A minibinder on the helical face of a C40 family peptidase

The most distinctive feature of this site is a tryptophan on a target helix, a broad aromatic surface that also carries a polar N–H group. Around it lie a proline, a tyrosine and several small aliphatic residues, ringed by charged side chains of both signs. The target is a C40 family peptidase from Ilumatobacter sp., and the sequence shown may be one domain of it. The structures and binding effects described here are all computed; none has been measured in a laboratory.

Target sequence: MPTGLATLAVAGVVLAVPEAGADAARRTESPSIAFEADAAVDALERWTETANPLDYVRYVQLRDETAALTEADLELDRNSLRVVWAEAPIEKQQVVLNAVSQLGVPYEYLASEPGVGFDCSGLTIWAFERAGVEIPRVSRDQIAAAEATDRESAEPGDLVYYPGHISLYLGVDTMIHAPNSGSNVRIAPLPDRSLRFGDAAVTALDTEPSLMDRALAVAK

Starting binder, 85 residues: MSDEEKEEKIISYFLQYMELMRRRFRERFGGDSDDGDDDDDKRDMKRIIRADFRNILAYFKARYPDFAALYRELTEIFLSFLRSL

Predicted complex (target, then binder):
């Protein structure tokens, strides 16, 4: 059975669906980064239910669009985040997008409630839990439990820690965090100070099947 | 599911993935005949396509570890596909 794919290249895939899930009422504004990230997470979850290559491609489109909007917002070089997000393990891609979907949610002390409020470690714990990974609640315990890495090797989805604070690495010396009272979840450059980096997703491989494992188990 | 049925599903998935990526690449760059000013963007998109292939391949290798020859062959096919873009 040589090359059956050439006969499968049929139109139905070309215009699958409107990007980002935006509707007509929202087209009077530019799509927000959070909105695109939420759409990407939904597409990724859809793919885990179907294990269909079309659903995976839809996820990739939304992931890349989210990265592009983030690049523009941070005034980064084109494709810089897009490339490193794609190169990250898919579990870390999910963690990143979970967190980015919460841009603009208020900081709230001791909170970990999507759409409502987060403190710094409340954002990270929620982003990992939604990706099927359990991490400790308190920031210093989160970084202590993670596999230590360094700035040069750090990937999007790794934890970034300094005493009193934790954030999620986005790549290209950028992060997302819930910074402090009176502020909201936001993206920013890494601060100019000593930082610790930790890979929390490695422990997930010991406790839960990967997103891809679940998708393939459903495949039929 | 027999080993042959597993192999057929793996092959079908990757062939569909490559065809969808070819279409996406053409939609992004194919309006021009050639020699656009997009060399950096094309390189970046090919890097992304390769990254997603590697992630999917790693998953299949973990799930179905006994198909090493198939994975080598799919990788060769994929690299040829990538050069064809």
């Amino acid at each position: 059975m040589p090359t059956g794919l050439a006969t499968l290249a049929v139109a139905g895939v070309v215009l699958a669906v409107p990007e980002a899930g935006a509707d007509a009422a929202r087209r009077t504004e530019s799509p927000s980064i959070a909105f695109e990230a939420d759409a990407a997470v939904d597409a990724l979850e859809r793919w885990t239910e179907t294990a269909n290559p079309l659903d995976y491609v839809r996820y990739v489109q939304l992931r890349d669009e989210t990265a592009a909007l983030t690049e523009a917002d941070l005034e980064l070089d084109r494709n810089s985040l897009r490339v490193v997000w794609a190169e990250a393990p898919i579990e870390k891609q999910q963690v990143v997008l979970n967190a980015v979907s919460q841009l603009g949610v208020p900081y709230e002390y001791l909170a970990s409630e999507p759409g409502v409020g987060f403190d710094c470690s409340g954002l990270t714990i929620w982003a990992f839990e939604r990706a099927g990974v359990e991490i400790p609640r308190v920031s210093r315990d989160q970084i202590a439990a993670a596999e230590a890495t360094d700035r040069e090797s750090a990937e999007p989805g790794d934890l970034v820690y300094y005493p009193g604070h934790i954030s999620l690495y986005l790549g290209v010396d950028t992060m997302i965090h819930a910074p402090n009272s009176g502020s909201n979840v936001r993206i920013a450059p890494l601060p100019d100070r000593s930082l610790r980096f930790g890979d929390a997703a490695v422990t997930a491989l010991d406790t839960e099947p990967s997103l891809m494992d679940r998708a393939l188990a459903v495949a039929k | 599911m027999s080993d042959e049925e597993k192999e057929e599903k793996i092959i079908s998935y990757f062939l569909q993935y490559m065809e969808l990526m070819r279409r996406r690449f053409r939609e992004r760059f194919g309006g021009d005949s050639d020699d656009g000013d997009d060399d950096d963007d094309k390189r970046d998109m090919k890097r992304i396509i390769r990254a997603d292939f590697r992630n999917i391949l790693a998953y299949f290798k973990a799930r179905y570890p006994d198909f090493a020859a198939l994975y080598r062959e799919l990788t060769e096919i994929f690299l040829s596909f990538l050069r064809s873009l």

The tryptophan is the target's W47. Its greasy neighbors include P53, Y56, V57, V83, A86, M212 and L216, while D64, R63, R78, R82 and E87 supply the charge. The binder meets this surface with two helices. On helix 1, Y13 hydrogen-bonds to W47, L20 packs against P53, L54 and V57, and R24 forms a salt bridge with D64. On helix 2, D41 pairs with R78, R47 with E87, and D52 with the target's R63, while I48 sits among R82, V83 and A86. Each variant below is compared with the parent sequence, the best design so far, which at first is the starting binder.

The first variant carries Y64R, in the loop after helix 2. The binder's Y64 has no steady contact with the target. The mutation is predicted to be harmless, leaving binding about where it was, so the parent sequence stays. R64 finds no steady partner either. The modelled pose shifts, and the binder's Y59 and R63 lose their packing on L216; the contacts don't explain why this costs nothing.

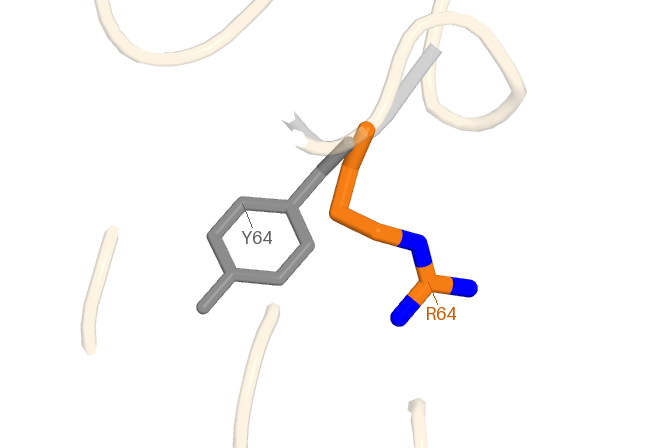
Y64R, with the old binder laid onto the new pose: old side chain gray, new one orange, target blue, though no target residue is close enough to be drawn. The close-ups each come from a single predicted structure, whose polar contacts are dashed; the text goes by what most predictions agree on, which may be fewer bonds.

The next variant joins Q16E on helix 1 with D52N on helix 2. Q16 packs on P53; D52 hydrogen-bonds to Y56, packs on it, and forms a salt bridge with the target's R63. Together the mutations are predicted to be severely harmful, and the parent sequence is kept. E16 still packs on P53, and N52 still hydrogen-bonds to both Y56 and R63. What is missing is the negative charge facing R63, a likely reason for the loss, though Q16E may share the blame.

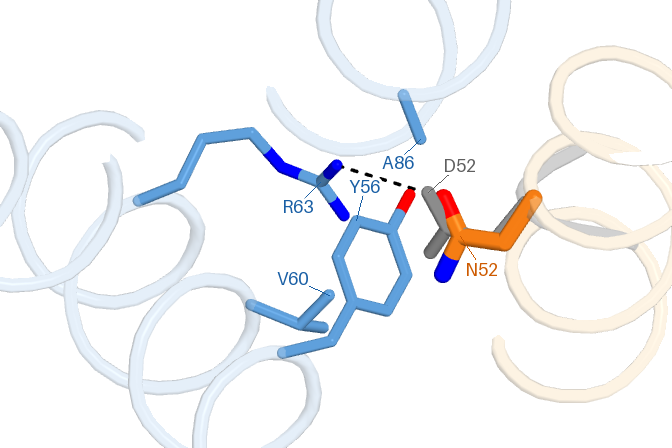
D52N, with the target's Y56, V60, R63 and A86.

A51S adds a hydroxyl to a small helix 2 residue that packs on A86 and E87. It is predicted to be harmless, with no gain to carry forward. S51 keeps both contacts, as might be expected of a side chain only slightly larger than alanine.

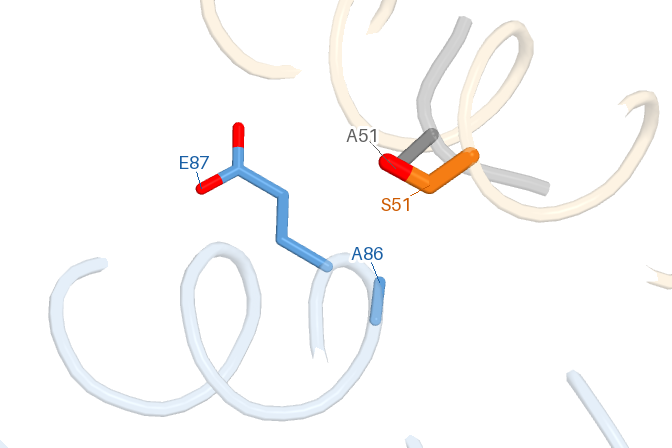
A51S, with the target's A86 and E87.

Y59H replaces an aromatic residue near the end of helix 2, where Y59 packs on M212 and L216. Predicted binding is about the same, and the parent sequence remains in place. H59 still packs on M212 and gains hydrogen bonds to S210 and D213, while contact with L216 disappears. The new polar contacts may offset the lost greasy one.

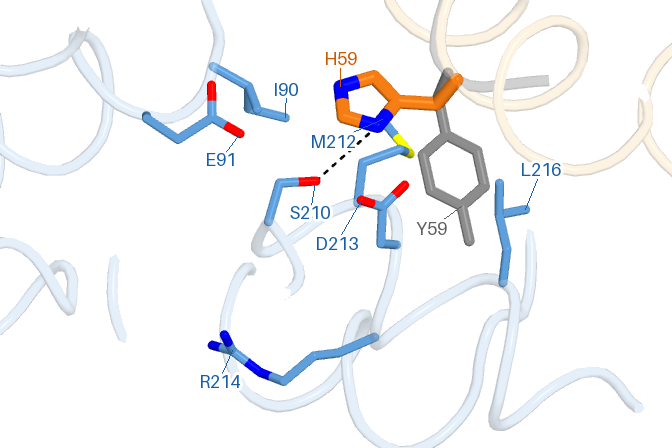
Y59H, with the target's I90, E91, S210, M212, D213, R214 and L216.

The same Y59H then appears alongside E19R, a charge reversal on helix 1 at a residue with no steady target contact. The pair is predicted to make no real difference, so neither mutation is kept. This time neither R19 nor H59 holds a steady contact. The modelled contacts of H59 therefore vary between variants, and its hydrogen bonds deserve caution.

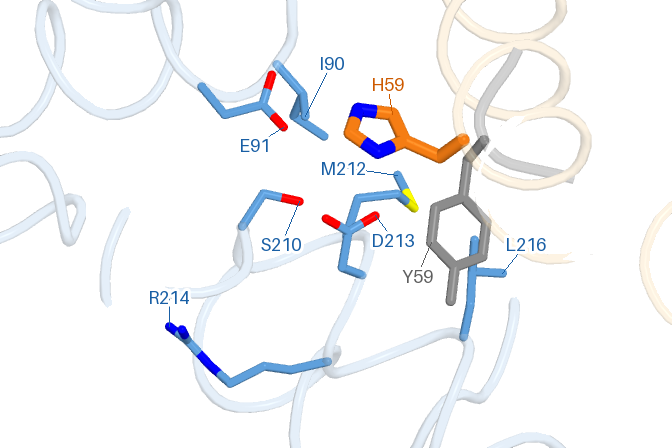
Y59H in the variant that also carries E19R, with the target's I90, E91, S210, M212, D213, R214 and L216.

R24A/A51H changes both helices. R24 makes the salt bridge with D64, and the binder's A51 packs on A86 and E87. This variant is predicted to bind far worse, and the parent sequence stands. The model doesn't settle on a reliable placement, so no new contacts can be read. Losing the positive charge opposite D64 and forcing a larger side chain against A86 could each contribute; the pair can't tell them apart.

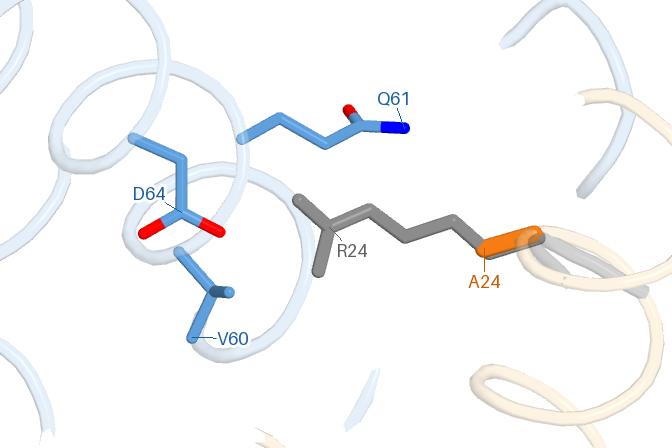
R24A, with the variant laid onto the earlier design's pose and the target's V60, Q61 and D64.

K9Y/I48Y also touches both helices. K9 has no steady contact, whereas I48 packs on R82, V83 and A86. The outcome is again a prediction of far worse binding, and nothing is carried forward. No trustworthy pose emerges here either. A bulkier, more polar ring in I48's place may fit poorly, but K9Y changes at the same time.

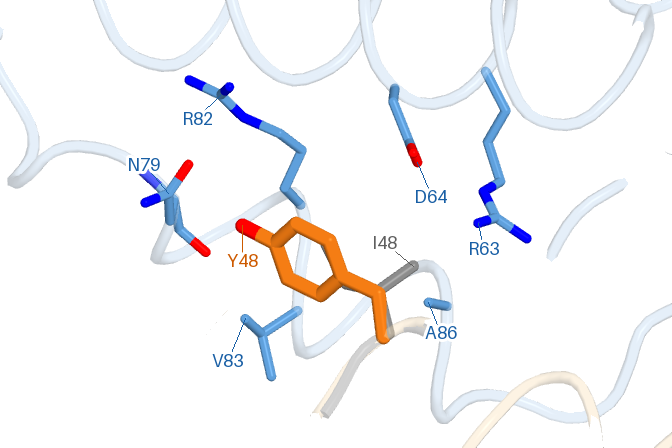
I48Y, with the variant laid onto the earlier design's pose and the target's R63, D64, N79, R82, V83 and A86.

E19V returns to helix 1, this time alone, exchanging an acid without steady contacts for an aliphatic residue. It is predicted to be harmless and leaves the parent sequence unchanged. V19 makes no steady contact, which fits a position that lies outside the main interface.

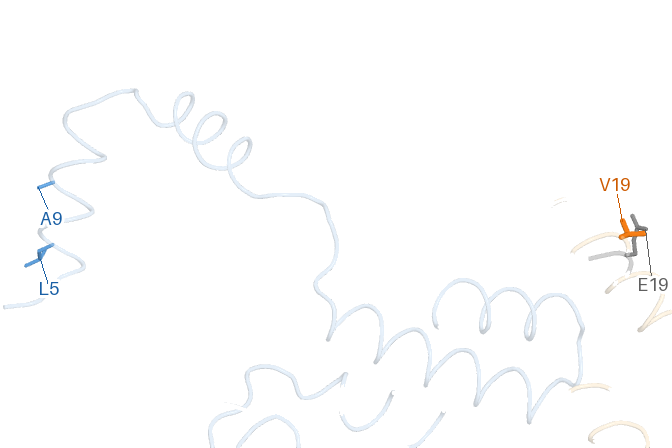
E19V, with the target's L5 and A9.

Y17L/A62K pairs a helix 1 mutation with one near the end of helix 2. Neither Y17 nor A62 has a steady target contact. The variant is predicted to bind better, and it becomes the new parent sequence, with both mutations carried forward. L17 now packs on P53, while K62 touches nothing steadily. The compact, greasy leucine is the more visible candidate for the gain, but the pair leaves the credit unassigned.

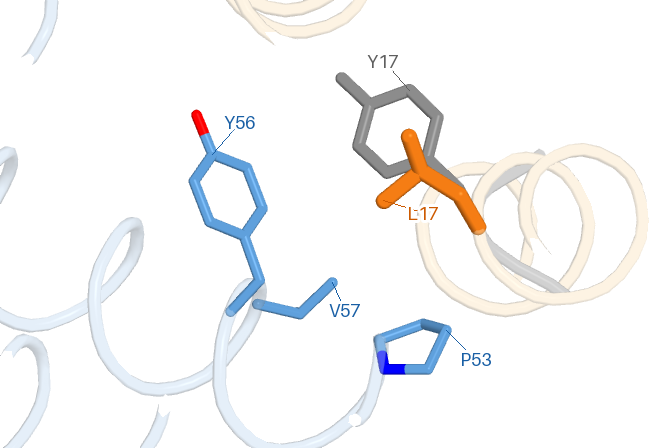
Y17L, with the target's P53, Y56 and V57.

R63A is made in that new parent sequence, where the binder's R63 lies against K220, one positive charge beside another. The mutation is predicted to be helpful, and being the only change, it earns the credit. It joins the parent sequence. A63 packs on M212, and K6, K9 and I10 on helix 1 all gain packing on L216, while Y59 gives up its contacts with D213 and L216. Relief from the like charge, along with the smaller side chain, probably helps the helices settle.

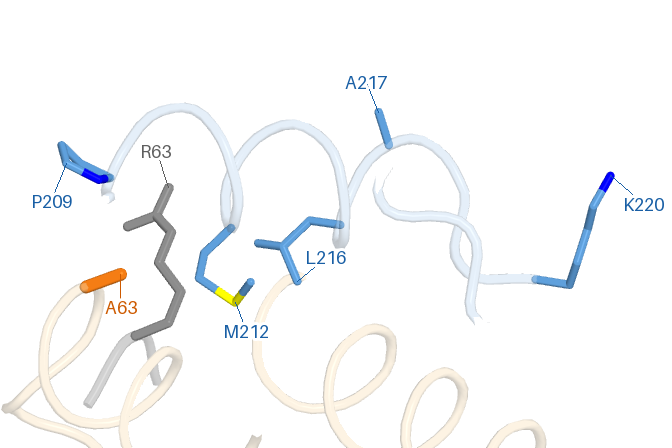
R63A, with the target's P209, M212, L216, A217 and K220.

D44V removes an acid from helix 2 that hydrogen-bonds to N79 and packs on N79 and V83. Predicted binding barely moves, and the parent sequence is retained. V44 still packs on N79 without the hydrogen bond. Y13 gains contact with V218 and Y59 with L205, while R47 loses its packing on E87. These small exchanges may balance out.

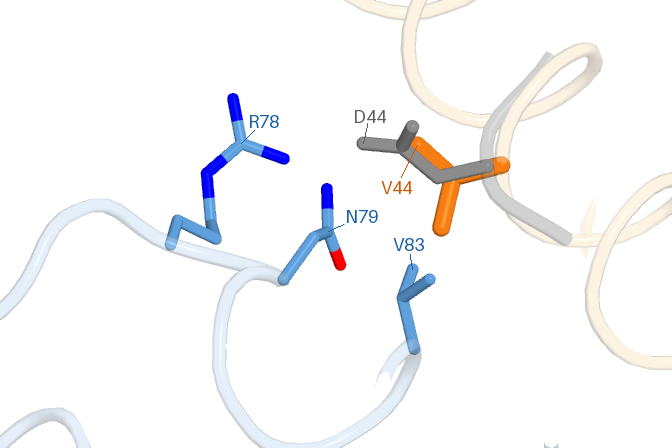
D44V, with the target's R78, N79 and V83.

I48W/Y59W puts two tryptophans on helix 2. I48 packs on R82, V83 and A86; Y59 packs on W47, I90, E91, L211 and M212 and hydrogen-bonds to E91. The variant is predicted to bind far worse and is set aside. W48 actually gains contacts, including a hydrogen bond to D64. W59, however, loses the one to E91, and on helix 1 K6 and I10 leave L216 while S12 loses its hydrogen bond to the backbone of K220. The added bulk may disturb the fit elsewhere, though the two mutations can't be separated.

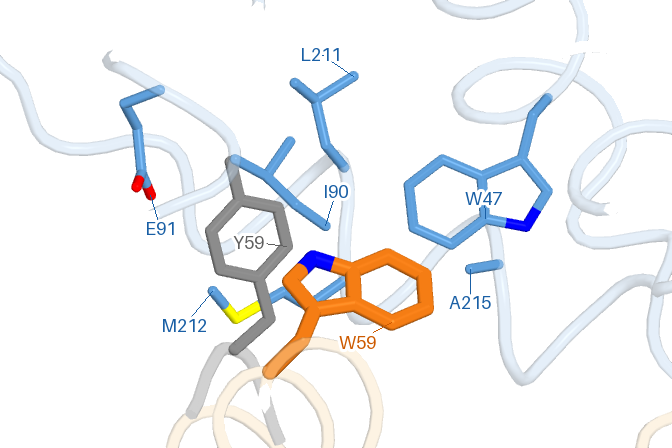
Y59W, with the target's W47, I90, E91, L211, M212 and A215.

L17F tests the helix 1 leucine by itself. L17 makes only light contact with P53, Y56 and V57. The mutation is predicted to be harmful, so leucine stays. F17 packs on Y56, but the pose shifts and K6, K9 and I10 all lose L216. The larger ring probably gains its neighbor at the expense of the wider fit.

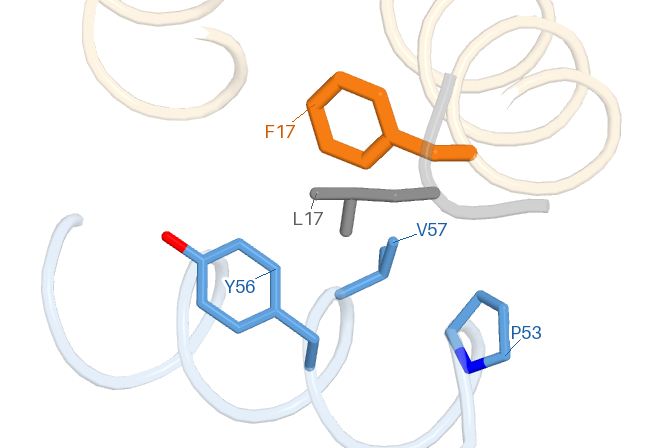
L17F, with the target's P53, Y56 and V57.

K62M replaces a lysine that hydrogen-bonds to the backbone of L205. It is predicted to be harmless, and the parent sequence keeps its lysine. M62 only grazes L205 and T207, while Y59 picks up packing on T207. A single hydrogen bond at the edge may count for little.

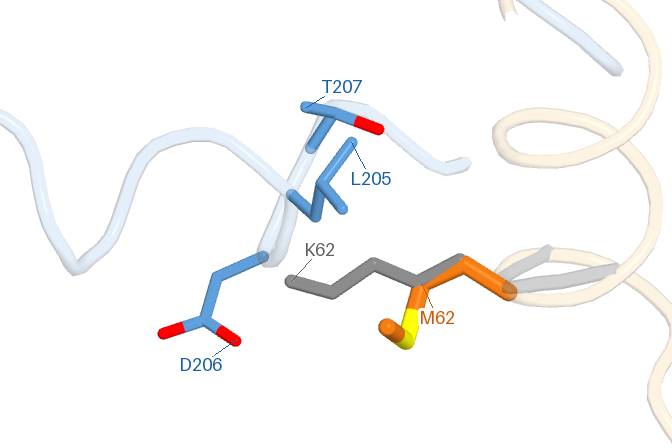
K62M, with the target's L205, D206 and T207.

M1L/Y13M pairs the first residue, which lightly touches L216, with the tyrosine that hydrogen-bonds to W47 and to the backbone of the target's A51 and packs on A51, P53, A215 and A219. Perhaps surprisingly, predicted binding is about the same, and the parent sequence is unchanged. M13 keeps only P53, and the R24 salt bridge with D64 disappears. In return, L1 packs on L216, K6 pairs with D213, and K9 hydrogen-bonds to the backbone of L216. These gains may compensate for the losses.

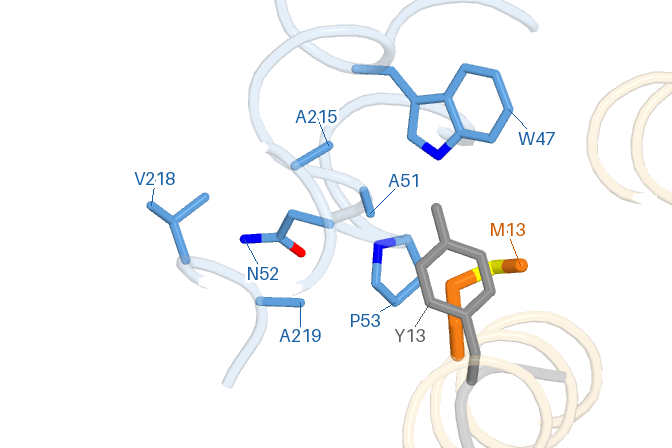
Y13M, with the target's W47, A51, N52, P53, A215, V218 and A219.

R28Q removes a positive charge on helix 1 that lies close to the target's R82. Even so, it is predicted to be harmless rather than helpful, and R28 remains. Q28 makes no steady contact. The repulsion here may be too weak to matter.

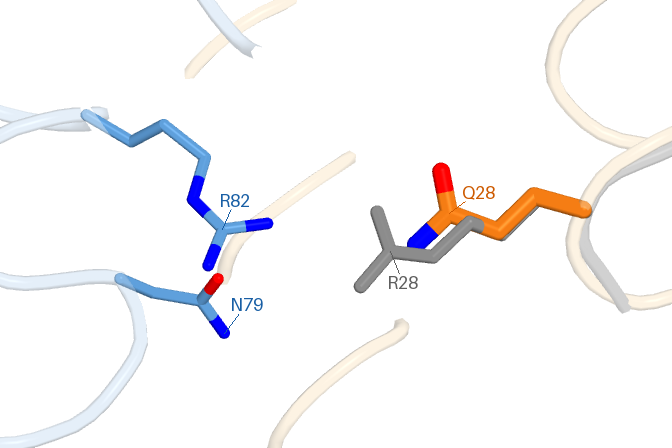
R28Q, with the target's N79 and R82.

The best design is therefore the starting binder with Y17L, A62K and R63A, and it is predicted to bind far better than the start.

Final binder: MSDEEKEEKIISYFLQLMELMRRRFRERFGGDSDDGDDDDDKRDMKRIIRADFRNILAYFKKAYPDFAALYRELTEIFLSFLRSL

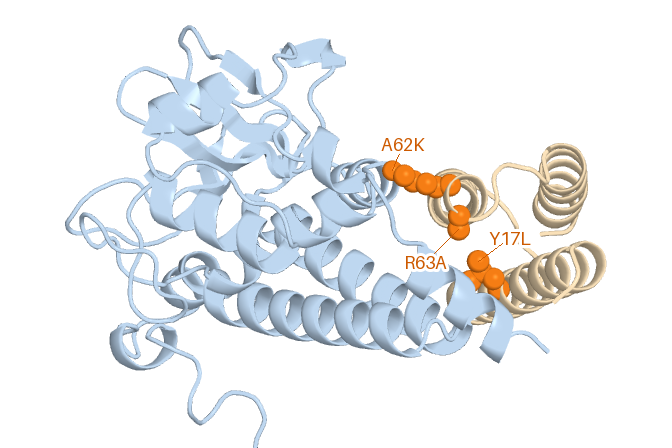
The whole final complex, target pale blue and binder pale orange, with the side chains that differ from the start as orange spheres.

What does this target want from a binder? The predictions favor two helices packed closely around W47, P53, Y56 and L216, with charges matched at the rim. Position 17 favors leucine: phenylalanine is predicted to be worse, and the tyrosine it replaced belongs to a weaker design, though A62K changed alongside it. Position 63 favors a small, uncharged residue, since arginine there sits beside K220. Position 48 appears to want a mid-sized aliphatic side chain against V83 and A86; both variants with a large aromatic there are predicted to fare far worse, but each carries a second mutation. An acid at 52, facing the target's R63, looks valuable, with the same caution about Q16E.

R24 is less certain. Its removal accompanies a severe predicted loss, yet its salt bridge also vanishes in the M1L/Y13M variant at no net cost. Positions 19, 28, 44, 62 and 64 tolerate the changes tried, as does 51 for serine and 59 for histidine, so they offer room for other design needs. The pairings of D41 with R78 and R47 with E87 look sensible but were never tested by mutation. Above all, the predictions advise against adding bulk for its own sake: an extra contact at one position is a poor bargain if it loosens the helices elsewhere.